A lone arginine stands out in the binding site studied here, which spreads over helices, a strand and several loops of an archaeal flavin reductase like domain-containing protein.

Target sequence: MTDNRKEIGSYEYMEAFMSRAAHVVSMDTNGKINVMALLWKTIGELWMLPVITIAVSPYRYTFKLLTEGVQEFTINIPSSKIADTIDITGSLSGRDIDKFKETGLEIIEGKRTKVPTLKDCILTYECKIVHSCKSGSMASHHLFFGQILTAYASNEIIK

Starting nanobody: QVQLQESGGGLVQAGGSLRLSCAASGSTFSSLVFGWYRQAPGKQRELVAVIGKTFIYYADSVKGRFTISRDNAKNTVYLQMDSLRPEDTAVYYCNAINGLRDDPEYWGQGTQVTVSS

Modelled complex:
Amino acid sequence: MTDNRKEIGSYEYMEAFMSRAAHVVSMDTNGKINVMALLWKTIGELWMLPVITIAVSPYRYTFKLLTEGVQEFTINIPSSKIADTIDITGSLSGRDIDKFKETGLEIIEGKRTKVPTLKDCILTYECKIVHSCKSGSMASHHLFFGQILTAYASNEIIK
Amino acid sequence: QVQLQESGGGLVQAGGSLRLSCAASGSTFSSLVFGWYRQAPGKQRELVAVIGKTFIYYADSVKGRFTISRDNAKNTVYLQMDSLRPEDTAVYYCNAINGLRDDPEYWGQGTQVTVSS
């Protein structure tokens, strides 16, 4: 009733996933959450699992949470209603600021993850981190491989 | 790559004003997000203000007294500091990022601001 999202196949809306910036949500061991915008992500099959891979700079607060916190993340593709929050969550550090206060972004409890998802998104993915590594010579970013535990879409993208 | 250089710090009496400048080189200035941070002796670095593409942010401790602005023609970011207080004494650092590419943060060397009572 308060959740207008329907479960989808992991790859069902791959083009929309790949073409848009996302909010990644992460959580420390005390349950404190952070949100950060990112562009660099992939979706596909590895190790017989549906996997989203995200690239995160070691200079960002999210890196600390993904390495030292709850080994999960959620990927949230914003609707047009909250599209302008991408600039804010991509530009400010959760180390310095409560980004949820500054953006008004609202959470929805995860169905499979302790890390919550975001309201008003067209696509949502709940992921468990199964591996991470450096980007090698291509960038300073680390790659975090998240097994997709569940994915859902809003009625707006399904229509 | 981006290089940042702060200037405009100095000694000022309480109630006075200073304007800090941060000159940027080596990148497209208009696409970056800039911030001012400060660090007092024995304290952790804290965020003062941020100017992005679509927003400006101020810490509560400086709201109403400090103004961040940018001049794209001069590739310079400013922090106008009015009604200064002794607790504003710190080294002020300029910072720049391109948040969506998740690039490394760029930092200046800092400029000292000292507010005497």

Every structure and binding effect described below comes from computation, and none has been measured. Residues are numbered sequentially along each chain, without an antibody numbering scheme. All replacements are in the nanobody, and each mutant is compared with the parent, the best design up to that point.

## I97E and D102V

In CDR3, I97E replaces a residue resting on target S91, while D102V removes an aspartate that forms a salt bridge with target R60 and hydrogen bonds with S57 and H141. Computed binding goes down, and no reliable pose emerges. Valine cannot supply the aspartate's side-chain bonds, although the new charge at 97 may also be responsible.

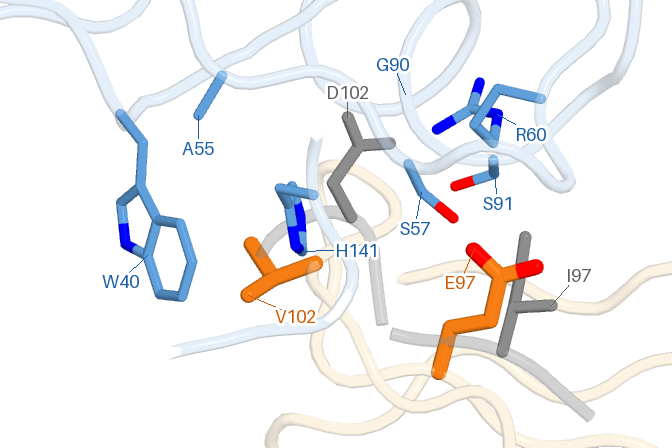
D102V and I97E near target S57, R60, S91 and H141, with old side chains gray, new ones orange and target residues blue. The close-ups each come from a single predicted structure, whose polar contacts are dashed; a bond that most other predictions lack is treated as absent in the text.

## K53R

K53R alters a CDR2 lysine that only grazes target D87. The replacement is predicted to be neutral. R53 bonds to D87 through its backbone and forms no salt bridge, so exchanging one long cation for another seems to offer little.

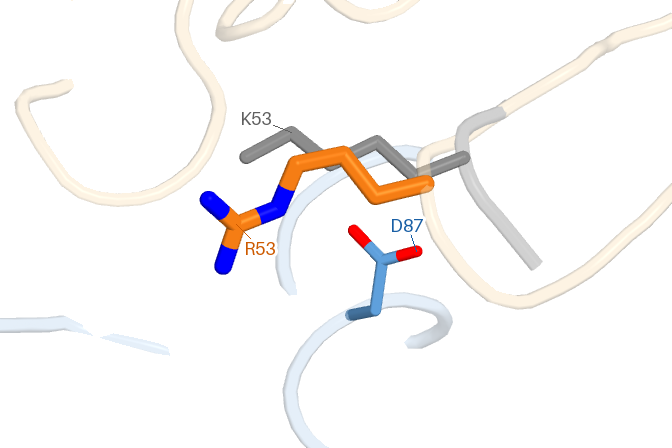
K53R beside target D87.

## V33T and F55L

V33T changes a CDR1 residue lying against target S91, and F55L shrinks a CDR2 ring that covers target D87, I88, S91 and L92. The mutant is predicted to bind worse and cannot be placed with confidence. Losing the broad ring is a plausible cause, though the two effects are not separated.

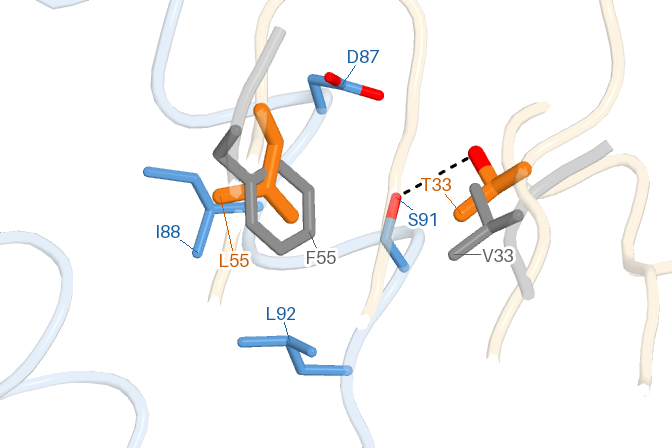
F55L and V33T with target D87, I88, S91 and L92.

## Y57H and D102I

Y57H affects a CDR2 tyrosine leaning on target I97 and E102, while D102I removes the salt bridge to target R60. The pair is predicted to be damaging, leaving the pose uncertain. Histidine offers less packing surface, and isoleucine probably suits the polar surroundings of 102 poorly.

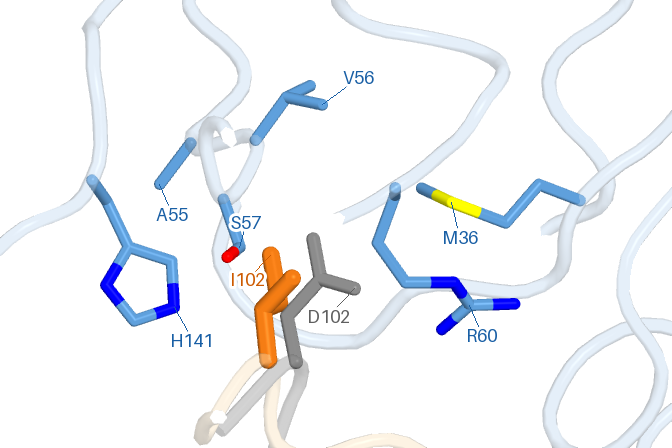
D102I near target S57, R60 and H141.

## T54R and F55R

T54R replaces a threonine that hydrogen-bonds to target D87, and F55R replaces the neighboring ring over target I88 and L92. Computed binding falls, with no dependable pose. Despite the nearby acidic residues, long cations may be poor substitutes for a short hydroxyl and a hydrophobic face.

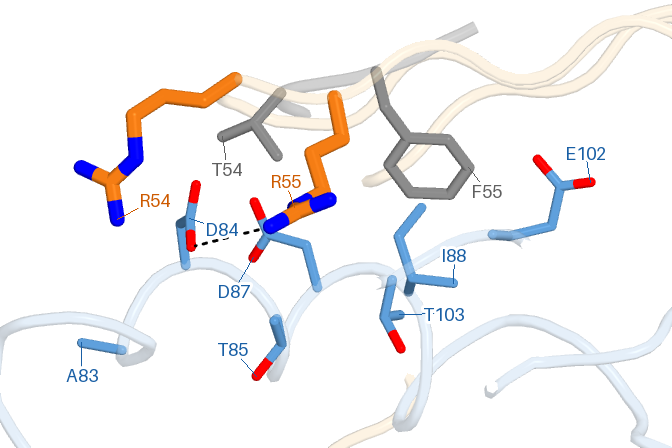
T54R and F55R near target D84, D87, I88 and E102.

## Y57R, L100G and D103S

Y57R removes the ring on target I97 and E102, L100G strips a side chain from target L39 and I86, and D103S alters a marginal contact with target S57 and H141. This mutant is predicted to bind far worse. Its pose is unresolved, but giving up two packing side chains together is a likely cost.

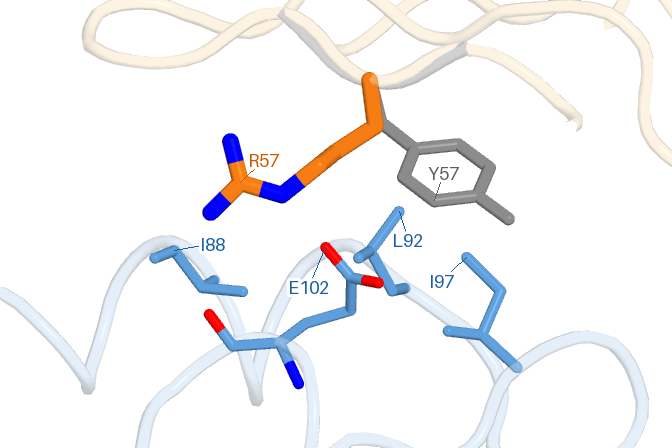
Y57R, overlaid on the parent's pose, near target L92, I97 and E102.

## R101F

R101F replaces a CDR3 arginine whose backbone bonds to target H141. Computed binding is essentially unchanged. F101 keeps that bond and settles against target L39 and W40, but nanobody D102 loses its own backbone bond to H141, so gain and loss may cancel.

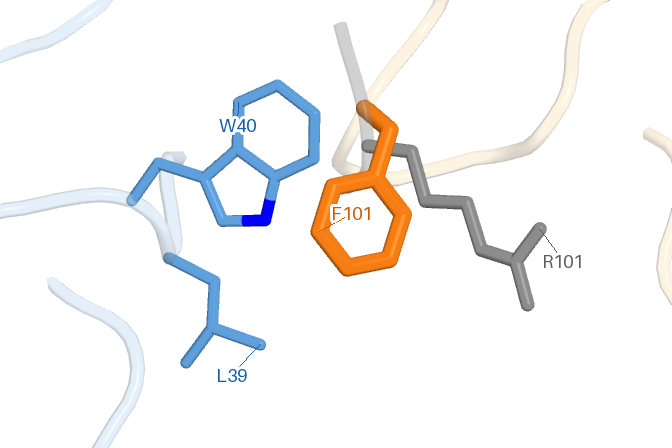
R101F beside target L39 and W40.

## D103N

D103N removes the charge from a residue that scarcely reaches target S57 and H141. It is predicted to be tolerated, without benefit. N103 merely brushes target Y59, which suggests that this charge matters little. The starting design remains the parent.

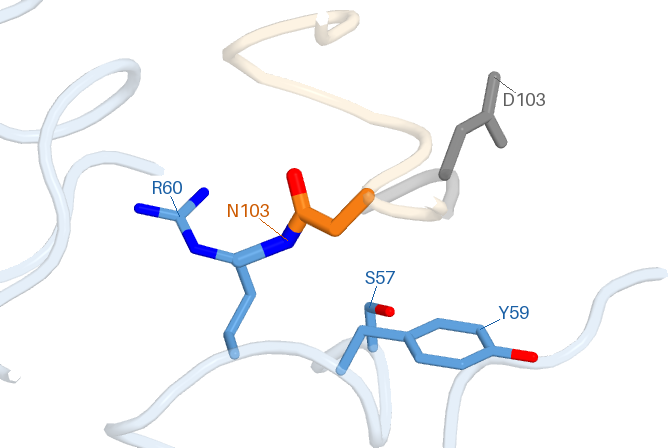
D103N near target S57, Y59 and R60, with the parent overlaid on the new pose.

## K53L and D102N

K53L replaces the lysine at the edge of target D87, and D102N neutralizes the partner of target R60. Computed binding goes up, and this mutant becomes the parent. L53 packs against D87 and bonds to it through the backbone. N102 lies against target M36 and R60, with backbone bonds to S57 and H141, while nanobody L100 leaves target I86. The salt bridge appears dispensable, but neither replacement can be credited alone.

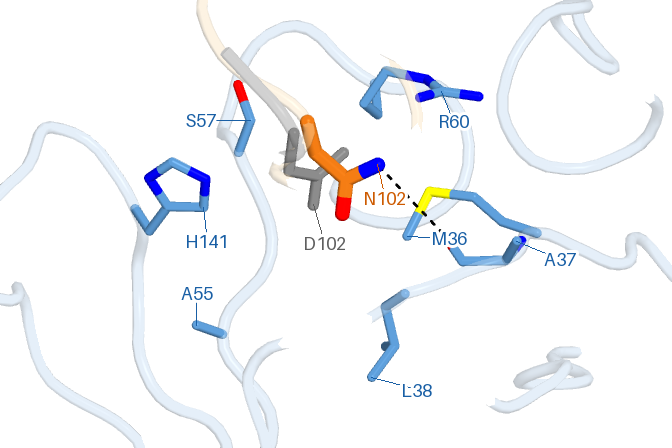
D102N among target M36, S57, R60 and H141.

## L100Q, N102D and P104F

L100Q changes a residue now paired backbone to backbone with target L39, N102D restores the charge beside target R60, and P104F replaces a proline on target Y59. The combination is predicted to be deleterious. All three new residues make only glancing contact, suggesting that CDR3 no longer seats closely.

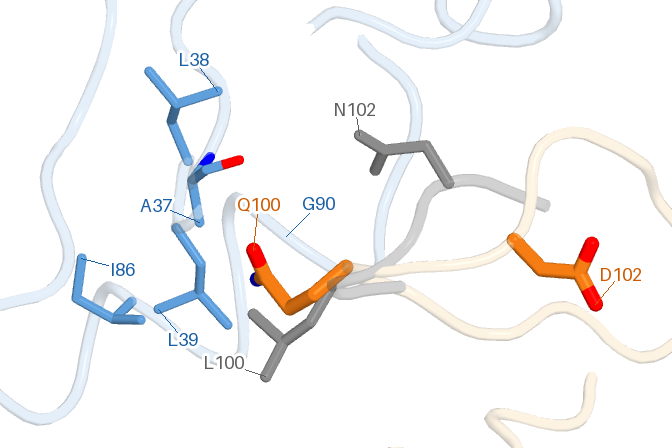
N102D and L100Q near target A37, L39 and I86, with the parent overlaid on the new pose.

## L100F

L100F enlarges the residue whose backbone pairs with target L39. The mutant is predicted to bind worse. F100 packs against target L39 and I86, and nanobody N102 gains a hydrogen bond to target R60, but the backbone pairing disappears. The ring may be too bulky to let the main chains meet.

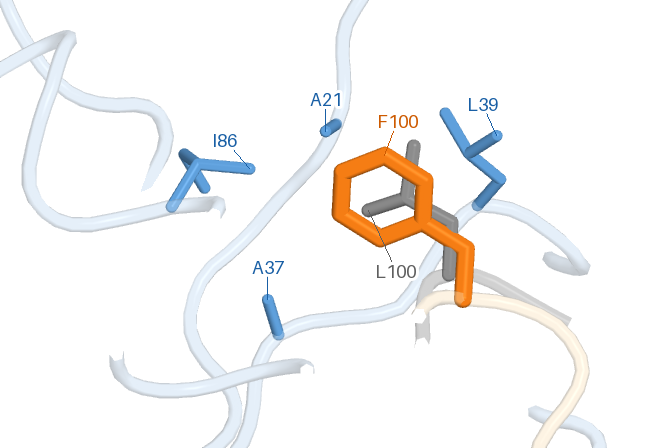
L100F beside target A21, L39 and I86.

## V33S

V33S replaces the valine resting on target S91. Computed binding goes up sharply, making this the new parent. S33 hydrogen-bonds to S91, so a small hydroxyl partner probably suits that serine better than a hydrocarbon does. The earlier threonine also carried a hydroxyl, but its extra methyl or the accompanying F55L may have masked any benefit.

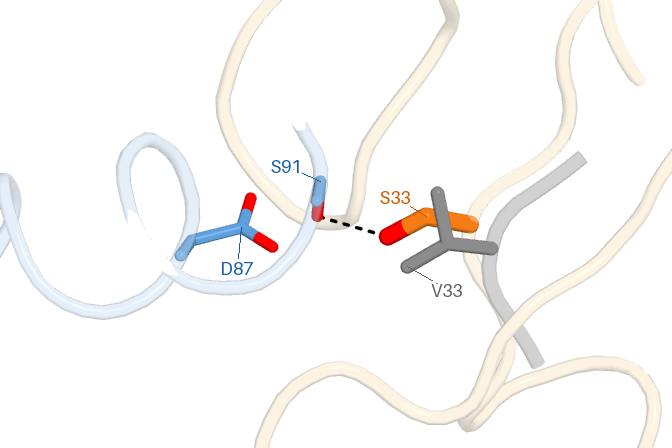
V33S near target D87 and S91.

## F55L and G99N

F55L trims the ring spanning target D87, I88, S91 and L92, while G99N adds a side chain where CDR3 just skims target A37, R60 and G90. The pair is predicted to be severely damaging. L55 still packs on I88 and L92 but no longer on D87 or S91. N99 meets G90 and hydrogen-bonds to S91, which either fails to compensate or itself strains the loop.

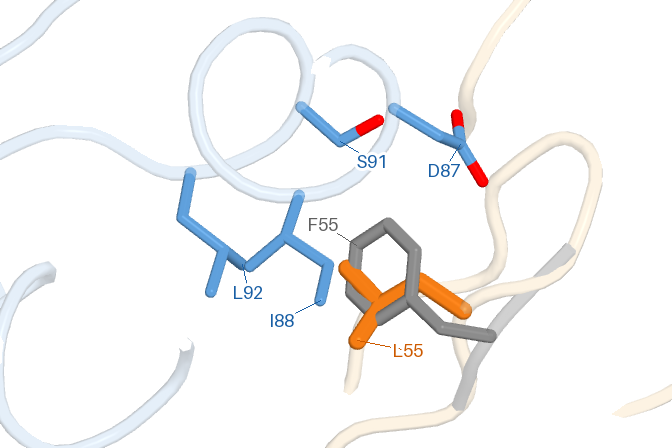
F55L over target D87, I88, S91 and L92.

## S33G, L100M and P104E

S33G deletes the hydroxyl bonded to target S91, L100M changes the residue paired with target L39, and P104E replaces the proline on target Y59. Computed binding drops steeply. G33 hardly reaches S91, M100 touches target I86 without the L39 pairing, and nanobody R101 loses its bond to target H141. E104 bonds to target S140, apparently too little to offset these losses.

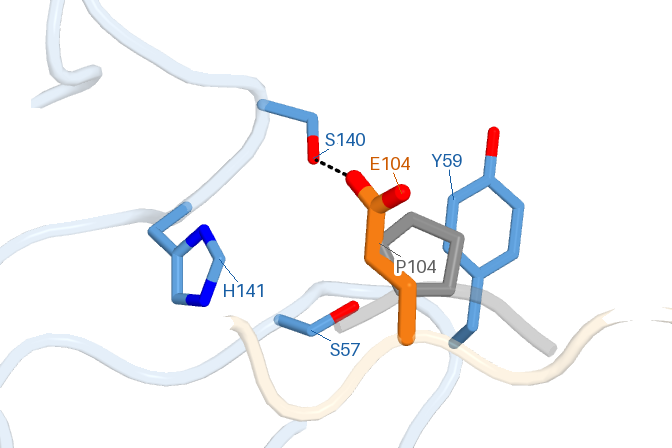
P104E near target S57, Y59, S140 and H141.

## L53H, G99P and P104I

L53H changes the leucine against target D87, G99P replaces the glycine hovering near target G90, and P104I alters the contact with target Y59. The set is predicted to be advantageous and is carried forward as the parent. H53 adds a side-chain hydrogen bond to D87, and P99 packs on target G90 and S91, perhaps also stiffening CDR3. I104 has little contact with Y59, which nanobody I97 now meets, and nanobody D103 gains a backbone bond to target S140. The individual contributions are unknown.

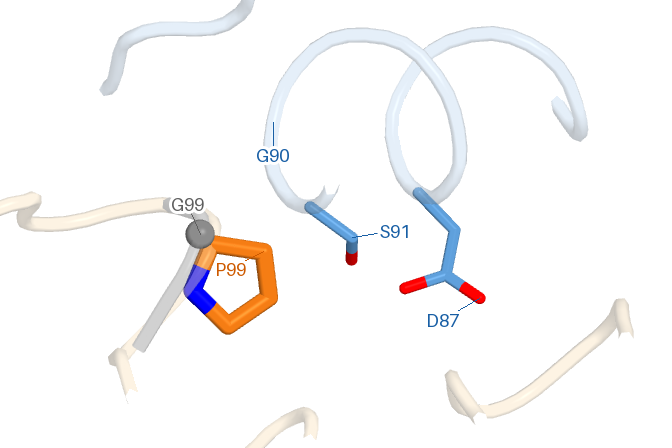
G99P beside target D87, G90 and S91.

## P99M, R101L and D103F

P99M removes the proline on target G90 and S91, R101L replaces a residue touching target W40 and H141, and D103F changes the one bonded to target S140. This mutant is predicted to bind much worse. The pose shifts, with M99 on target D87, F103 on target A37, L38 and G90, and L101 barely at W40. Nanobody L100 loses its L39 pairing and framework Y37 its bond to target D96, so the new packing probably comes at the expense of the original fit.

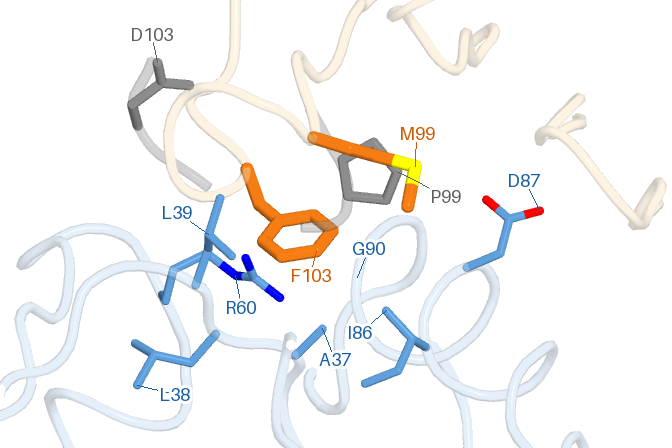
D103F and P99M near target A37, L38, D87 and G90, with the parent overlaid on the new pose.

## G52P, L100V and N102D

G52P fills a CDR2 position barely touching target D87 and S91, L100V shortens the partner of target L39, and N102D changes an amide now bonded to target A37 and R60. Together they are predicted to be strongly deleterious. V100 keeps the backbone pairing and D102 regains the salt bridge. However, P52 presses on D87 and S91 while nanobody F55 loses both, hinting that proline displaces the ring. The Y37 bond to target D96 also goes.

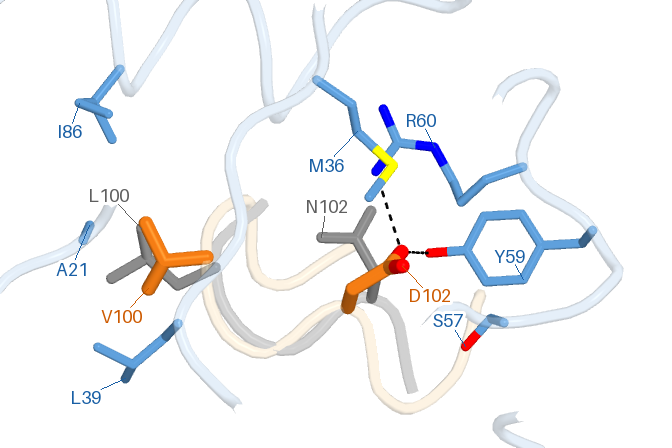
N102D and L100V near target L39, S57, Y59 and R60.

## F55I and D103L

F55I replaces the ring across target D87, I88, S91 and L92, and D103L alters the residue whose backbone bonds to target S140. Computed binding goes down by a large margin. I55 retains D87 and I88 but not S91 or L92, and L103 gives up S140 for target W40. Nanobody H53 and P99 also lose packing, suggesting a looser fit along the helix.

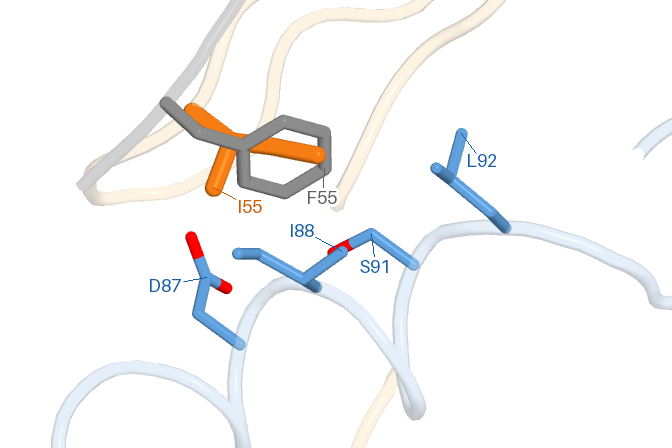
F55I with target D87, I88, S91 and L92.

## What the target wants

The best design is the L53H, G99P and P104I mutant, which differs from the start by V33S, K53H, G99P, D102N and P104I. It is predicted to bind far better than the starting nanobody, with a confidently modelled interface.

Final nanobody: QVQLQESGGGLVQAGGSLRLSCAASGSTFSSLSFGWYRQAPGKQRELVAVIGHTFIYYADSVKGRFTISRDNAKNTVYLQMDSLRPEDTAVYYCNAINPLRNDIEYWGQGTQVTVSS

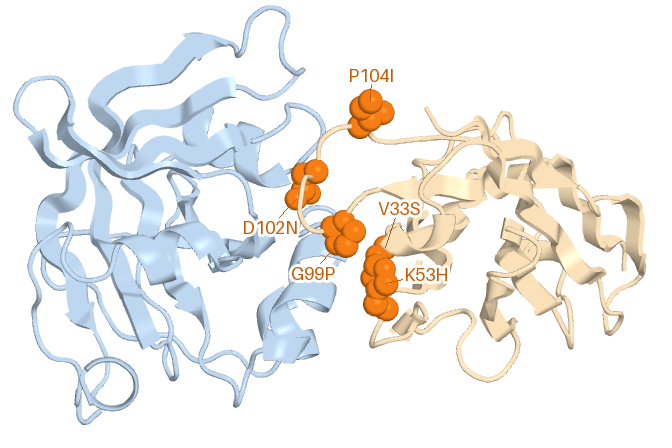
The final complex, with the target pale blue, the nanobody pale orange and side chains that differ from the start as orange spheres.

The predictions favor a close, partly polar fit along the target surface from D87 to L92. Serine at nanobody position 33, bonded to target S91, is the clearest single gain. Nanobody H53 and T54 supply hydrogen bonds to target D87, compact P99 covers target G90 and S91, and the aromatic F55 and Y57 cover target I88, L92 and I97. In CDR3, the predictions favor leucine at 100 with its backbone paired to target L39, a neutral amide at 102 beside target R60, and backbone bonds from 101 and 103 to target H141 and S140.

They argue against an aromatic ring at 100 and, less directly, against replacing F55 or Y57, crowding position 52, or making 102 or 103 hydrophobic, since those replacements appear only in combination. Added packing or a restored salt bridge is not enough to raise computed binding when established contacts are lost.